Designing a nanobody against V-type ATP synthase subunit F

The nanobody covers a partly hydrophobic helix and a neighbouring loop and strand on subunit F of a bacterial V-type ATP synthase. Nothing here is measured: all structures and effects on binding are computed predictions.

Target sequence: MNQKAEVAAIGTDESILIFNAVGIRTFMTKSMTEADQIIFQLVNQKFKIIYVSEEIYSNIPETILKYQSQTFPVIIPIPTKEGSQNVGLKKIQENVEKAIGINIF

Starting nanobody: EVQLVESGGGLVQAGGSLRLFCAASGFTFDDDYWAWLRQAPGKRREWVALISSSGRTFYAKSVKDRFTISRDNAKNTVSLQMNSLKPEDTAIYFCAKGVLVNGQPYLSWGQGTQVTVSS

Modelled complex:
Amino acid sequence: MNQKAEVAAIGTDESILIFNAVGIRTFMTKSMTEADQIIFQLVNQKFKIIYVSEEIYSNIPETILKYQSQTFPVIIPIPTKEGSQNVGLKKIQENVEKAIGINIF
Amino acid sequence: EVQLVESGGGLVQAGGSLRLFCAASGFTFDDDYWAWLRQAPGKRREWVALISSSGRTFYAKSVKDRFTISRDNAKNTVSLQMNSLKPEDTAIYFCAKGVLVNGQPYLSWGQGTQVTVSS
Repeated sequence: MNQKAEVAAIGTDESILIFNAVGIRTFMTKSMTEADQIIFQLVNQKFKIIYVSEEIYSNIPETILKYQSQTFPVIIPIPTKEGSQNVGLKKIQENVEKAIGINIF
Repeated sequence: EVQLVESGGGLVQAGGSLRLFCAASGFTFDDDYWAWLRQAPGKRREWVALISSSGRTFYAKSVKDRFTISRDNAKNTVSLQMNSLKPEDTAIYFCAKGVLVNGQPYLSWGQGTQVTVSS
């Protein structure tokens, strides 16, 4: 499968699988160490956008800071819990479109 | 090798209902999930519904409370009950079945079934 090599998603539970369903390279892990390693690998593969669940984002501040000054990757936190009152898939699509200037959904 | 076959599509008037079915042949996996996606003419493919191995369900905002995804593990099938159909639901509907291998999902796709909702 050619999973749009510019965009990936990392989450801690089943809600992240929605990204895989639309063709986005997707990883599911509860380990913050593994999440950090996955991000490193994605950066080496020249990914531009990396969505991460809020849980992961909150627990890897050194990694976020490391890439903050670079144009790529852009690391974007997302809510992935079922029934989230704050963010749905549409909000995620809007954020992706803003970050790379194209509609990928 | 997993093969997926969708059925149940057709023509229906707005406000009506349809039930889609998808059957998989091949191995059953312990850590699997199903999804329905759709593609309307001139539009990108979008996800519609997903059901995980644990039975958790997720719906796109546009179909929530109108569509219901269900799975039957004994028959290796998934279904999508679509109620209160609208013309904007007209699309080719695709079944997908995924498996997680070392935290990375791999997805298989069906051929699609046409749903047309007339006003």

Numbering runs sequentially along each chain, not by an antibody scheme. Initially, the binder's Tyr33, Leu37, Trp47, Leu50 and Trp109 cover target Leu17, Ile18, Ala21 and Val22 on the helix. Among the binding loops, CDR2 sits by target Glu14, while CDR3 reaches the strand at target Thr26 and Met28. Every change is in the binder, and each mutant is built on and compared with the best so far, the working design.

1. What happens with p.Ser52Arg in CDR2 and p.Gly103Phe in CDR3? Predicted binding is greatly reduced. Ser52 ordinarily hydrogen-bonds to target Glu14, and Gly103 pairs its backbone with that of target Met28, but the mutant cannot be placed reliably. Either larger side chain might crowd its site.

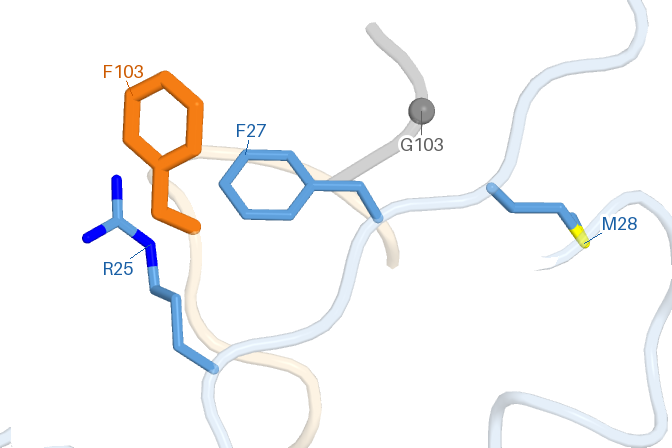
The p.Gly103Phe change on the earlier pose, with the old side chain gray, the new one orange and target Arg25, Phe27 and Met28 blue. In every panel, a dashed line is a polar contact in that particular model; only those that persist from model to model count as bonds in the text.

2. How does the binder respond to added hydroxyls, through p.Phe58Tyr in CDR2 and p.Pro105Ser in CDR3? The pair is predicted to destabilize the complex. The ring at 58 trades target Ile18 for Leu89. Ser105 hydrogen-bonds to target Asn20 and Thr26 but gives up proline's contact with Leu17. Poorer hydrophobic coverage may contribute, as may CDR2's lost polar bonds to target Asp13 and Glu14.

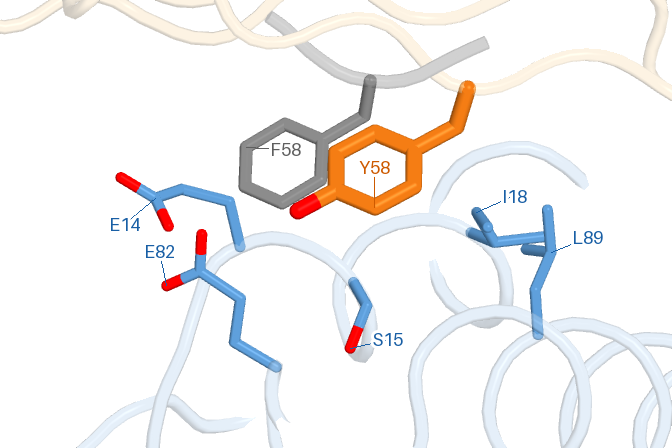
The p.Phe58Tyr change beside target Glu14, Ser15, Ile18 and Leu89.

3. What follows from p.Gln104Glu and p.Leu107Pro, both in CDR3? Predicted binding is greatly improved, and this becomes the working design. Where Gln104 only grazes the target, Glu104 forms a salt bridge with target Arg25. The binder shifts, and position 107 exchanges target Ala21 for Gln3. Pairing opposite charges is a plausible reason for the gain, although proline may also help by stiffening the loop.

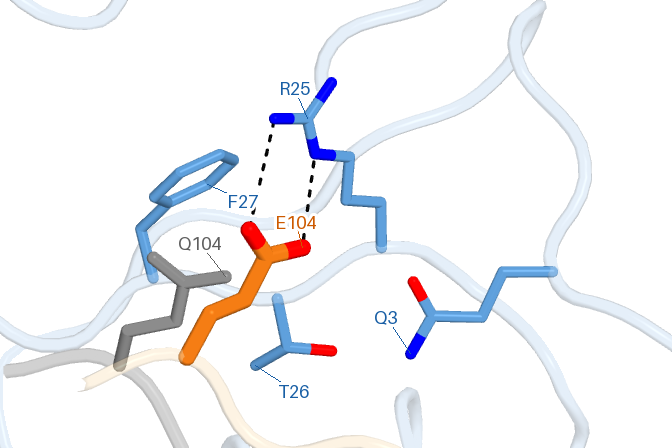
The p.Gln104Glu change with target Gln3, Arg25, Thr26 and Phe27.

4. What if CDR3 takes larger hydrophobic residues, with p.Gly103Leu and p.Pro105Phe? They are predicted to stabilize the complex, and both are carried forward. Gly103 has no persistent contact in the shifted pose, whereas Leu103 bonds to the backbone of target Met28 and rests against Glu34. Phe105 keeps proline's contacts with target Leu17 and Asn20, adding Met28 and a backbone bond to Thr26. Together they appear to fasten the loop along the strand.

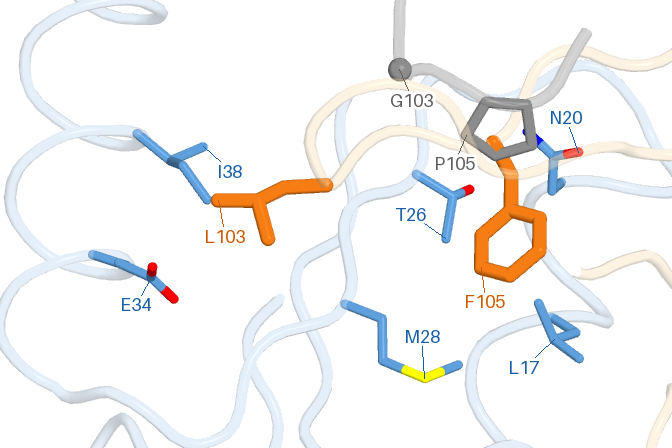
The p.Pro105Phe and p.Gly103Leu changes among target Leu17, Asn20, Thr26, Met28 and Glu34.

5. How do two isoleucines fare, p.Leu50Ile in CDR2 and p.Pro107Ile in CDR3? Predicted binding is essentially unchanged, and neither is kept. Position 50 holds target Ile18 while swapping Leu17 for Ala21; position 107 holds target Asn20 and adds Ala21. Similar aliphatic side chains seem able to cover this helix in more than one way.

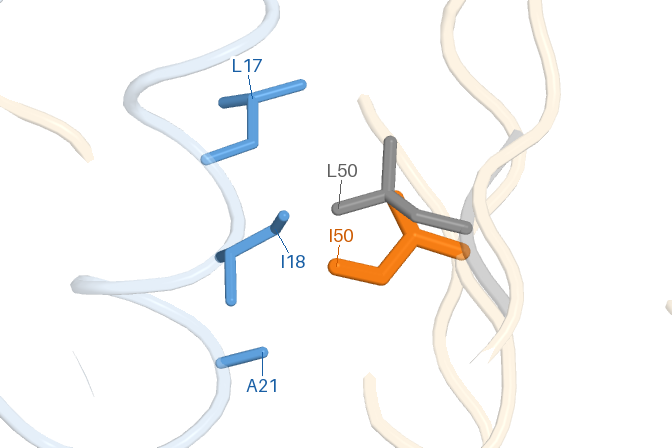
The p.Leu50Ile change beside target Leu17, Ile18 and Ala21.

6. What comes of p.Leu50Glu together with p.Gly98Ala in CDR3? The mutant is predicted to destabilize the complex severely, and no dependable pose emerges. Leu50 lies on target Leu17 and Ile18, where burying a carboxylate would probably be costly. Gly98 only brushes target Asn20, but alanine could alter the loop's shape, so the blame cannot be assigned.

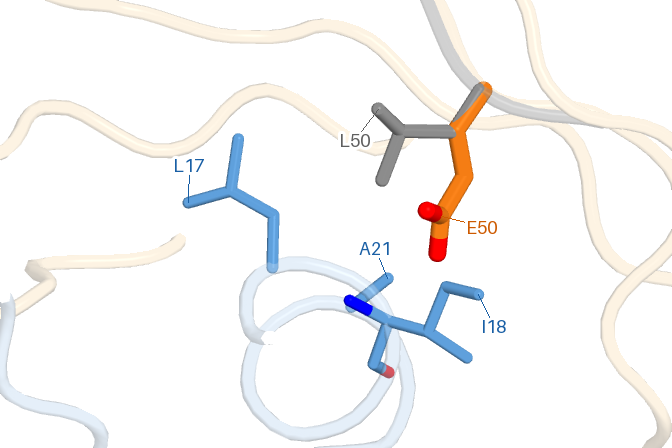
The p.Leu50Glu change on the earlier pose, with target Leu17, Ile18 and Ala21.

7. What is the effect of trimming CDR3 with p.Leu103Gly and p.Phe105Leu? Predicted binding stays about level, so the working design stands. Gly103 loses target Glu34, and Leu105 leans on target Thr26 in place of Met28 while still covering Leu17 and Asn20. The backbone bonds to the strand survive, suggesting that they matter more than the extra side-chain bulk.

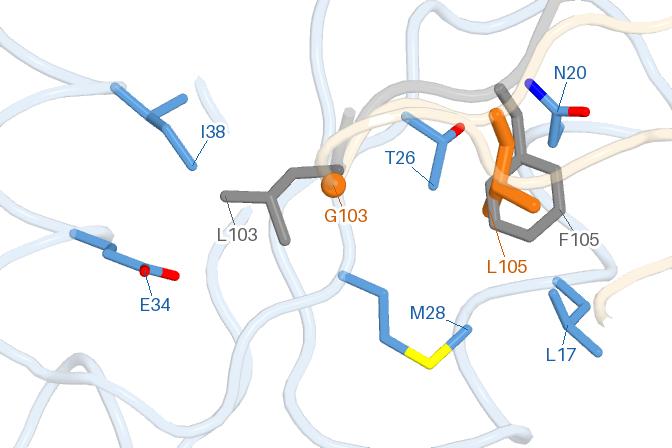
The p.Phe105Leu and p.Leu103Gly changes among target Leu17, Asn20, Thr26, Met28 and Glu34.

8. Where do p.Leu50Phe and p.Glu104Leu lead? Predicted binding is sharply reduced. With no trustworthy pose for the mutant, only the old contacts offer clues. Leucine cannot reproduce the salt bridge from Glu104 to target Arg25, and a ring at 50 may fit poorly against target Leu17 and Ile18.

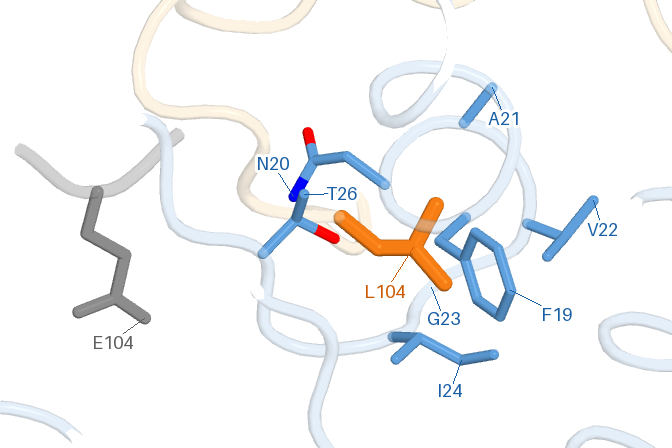
The p.Glu104Leu change on the earlier pose, with target Phe19 through Ile24 and Thr26.

9. Does it matter if p.Phe58Leu accompanies p.Leu103Gly? Predicted binding is much the same, and the pair is not adopted. Leu58 retains target Ser15 but releases Glu14, while Gly103 keeps the backbone bond to target Met28 without reaching Glu34. Neither the ring at 58 nor the side chain at 103 appears essential.

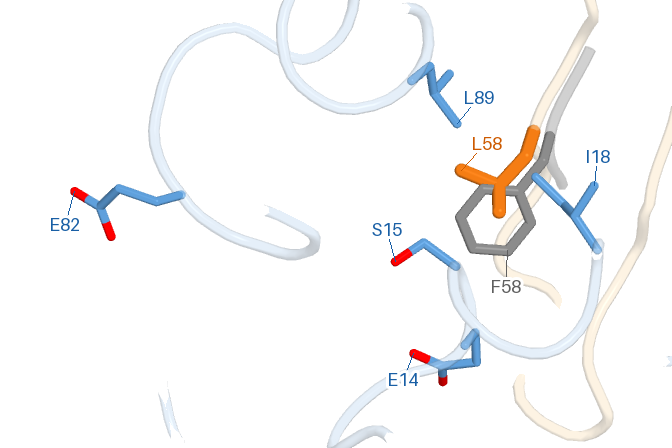
The p.Phe58Leu change near target Glu14, Ser15 and Ile18.

10. What about combining p.Phe58Tyr with p.Glu104Leu? This is predicted to destabilize the complex strongly, leaving the binder's position uncertain. Phe58 normally meets target Glu14 and Ser15, and Glu104 engages target Arg25 and Phe27. The missing charge is again a suspect, though Tyr58 also appears in the weaker second mutant.

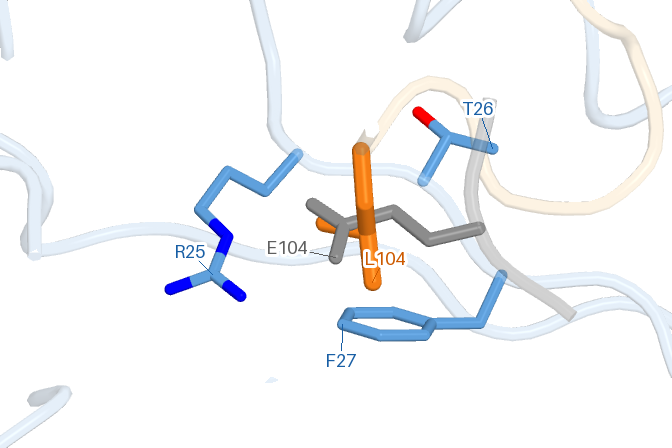
The p.Glu104Leu change on the earlier pose, with target Arg25, Thr26 and Phe27.

11. How does CDR2 take p.Ser54Met and p.Arg56Ser? Predicted binding is reduced by a wide margin. Met54 touches target Glu14 without serine's hydrogen bond, and Ser56 loses the salt bridge that Arg56 makes with target Glu82 in the working design. The binder moves, suggesting that these polar links help align it on the acidic patch.

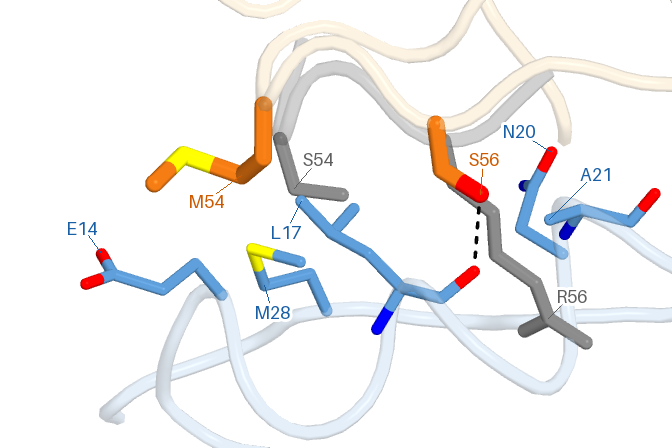
The p.Arg56Ser and p.Ser54Met changes, with the old binder overlaid on the new pose, and target Glu14, Leu17 and Asn20.

12. What results from restoring two starting residues, with p.Glu104Gln and p.Phe105Pro? The complex is predicted to be heavily destabilized. In a shifted pose, both residues merely skim the target, losing the salt bridge to its Arg25 and the packing on its Leu17 and Met28. Neighbouring Leu103 loses its backbone bond too, so this stretch of CDR3 seems to attach as a unit.

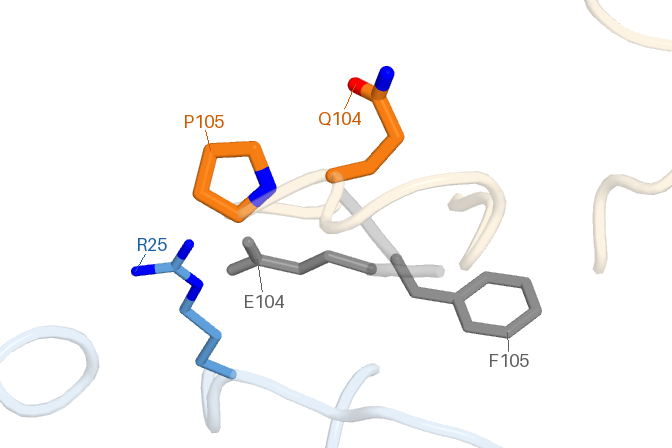
The p.Phe105Pro and p.Glu104Gln changes near target Arg25, with the old binder overlaid on the new pose.

13. What do the smaller side chains of p.Phe58Leu and p.Glu104Asp bring? Predicted binding is greatly reduced. Asp104 still pairs with target Arg25, but the binder shifts, Leu58 scarcely reaches target Glu14, and Leu103 loses its bond to target Met28. Since Leu58 is tolerated in the ninth mutant, aspartate is the likelier cause, perhaps because its shorter reach pulls the loop out of place.

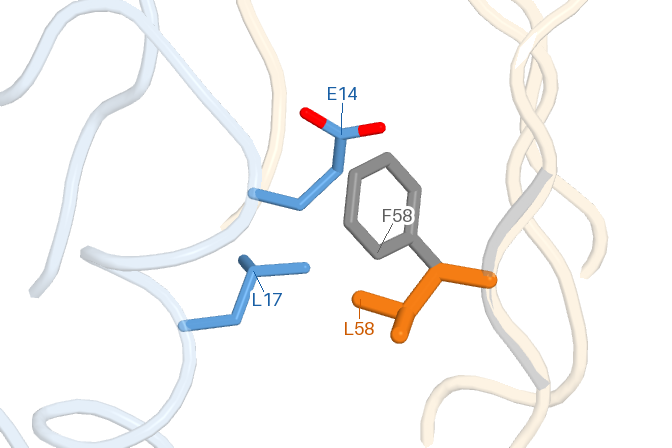
The p.Phe58Leu change near target Glu14 and Leu17, with the old binder overlaid on the new pose.

14. How do p.Gly98Lys and p.Leu103Tyr play out? They are predicted to destabilize the complex substantially. Lys98 gains hydrogen bonds to target Asn20, and Tyr103 keeps its backbone pairing while touching target Thr29 and hydrogen-bonding to Glu34. Elsewhere, Phe105 loses its bond to target Asn20 and Leu37 leaves target Val22. These mixed contacts do not explain so large a drop.

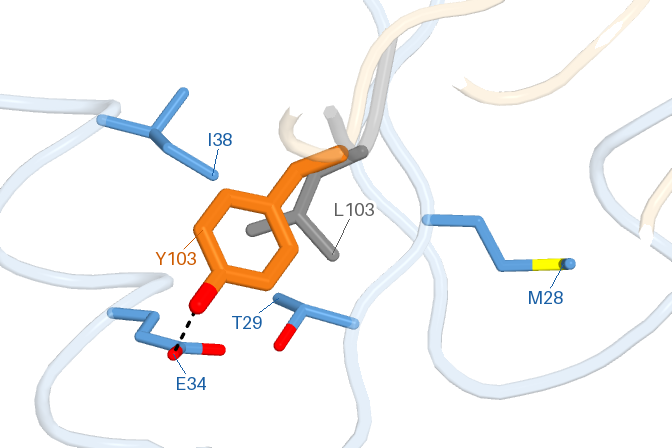
The p.Leu103Tyr change beside target Met28, Thr29, Glu34 and Ile38.

15. What happens when p.Glu104Phe joins p.Pro107Leu? Predicted binding is steeply reduced, and no reliable arrangement is found. Phenylalanine cannot form the salt bridge to target Arg25, while leucine replaces the proline resting on target Asn20. Tolerance of isoleucine at 107 points toward the lost charge, without isolating it.

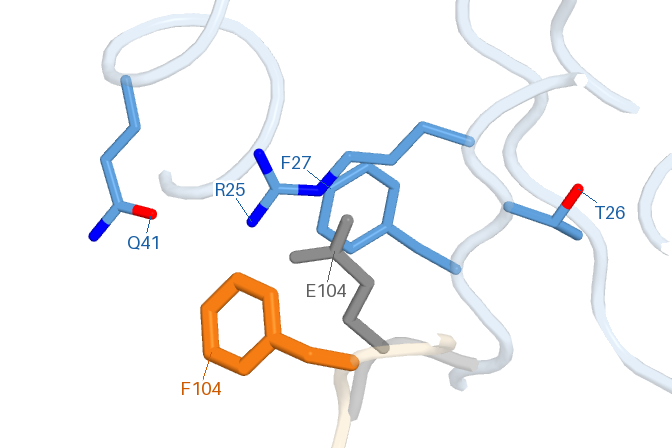
The p.Glu104Phe change with target Arg25, Thr26, Phe27 and Gln41.

16. What if CDR3 loses one glycine and gains another, through p.Gly98Ala and p.Pro107Gly? A large destabilization is predicted. Ala98, like glycine, hardly meets target Asn20, and Gly107 loses proline's contact with it. As the binder shifts, its Trp109 lets go of target Ala21 and Gly23. Altered backbone flexibility at either position could be responsible.

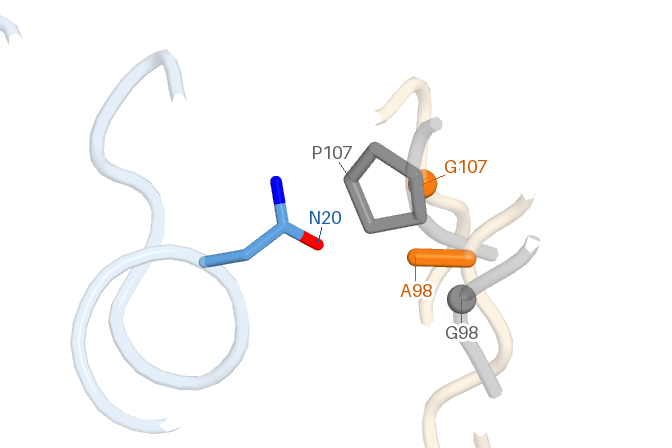
The p.Pro107Gly and p.Gly98Ala changes around target Asn20.

The best design overall is the fourth mutant, carrying p.Gly103Leu, p.Gln104Glu, p.Pro105Phe and p.Leu107Pro. Its interface is modelled with confidence, and predicted binding is greatly improved over the start.

Final nanobody: EVQLVESGGGLVQAGGSLRLFCAASGFTFDDDYWAWLRQAPGKRREWVALISSSGRTFYAKSVKDRFTISRDNAKNTVSLQMNSLKPEDTAIYFCAKGVLVNLEFYPSWGQGTQVTVSS

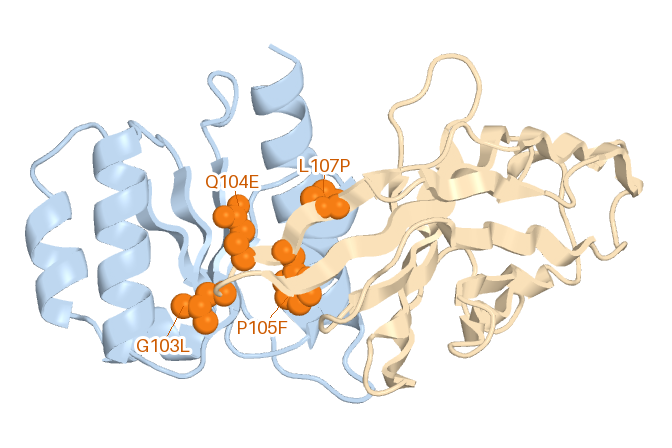
The whole final complex, target pale blue and binder pale orange, with side chains that differ from the start as orange spheres.

Against this target, the predictions favor a CDR3 whose backbone at 103 and 105 pairs with target Met28 and Thr26, with glutamate at 104 reaching target Arg25. Position 105 suits phenylalanine or leucine over target Leu17, 103 accepts leucine or glycine, and 107 accepts proline or isoleucine. The helix is best covered by binder Tyr33, Leu37, Trp47 and Trp109, a medium aliphatic residue at 50, and phenylalanine or leucine at 58. Serines at 52 and 54 suit target Glu14, and arginine at 56 suits target Glu82.

The predictions disfavor mutants that replace binder Glu104, even with aspartate, put charge or a ring at 50, add tyrosine at 58, or disturb CDR2's polar contacts. The same goes for replacing Gly98, or placing an aromatic residue at 103 or glycine at 107. Because the changes come in pairs, each single-position preference remains an inference.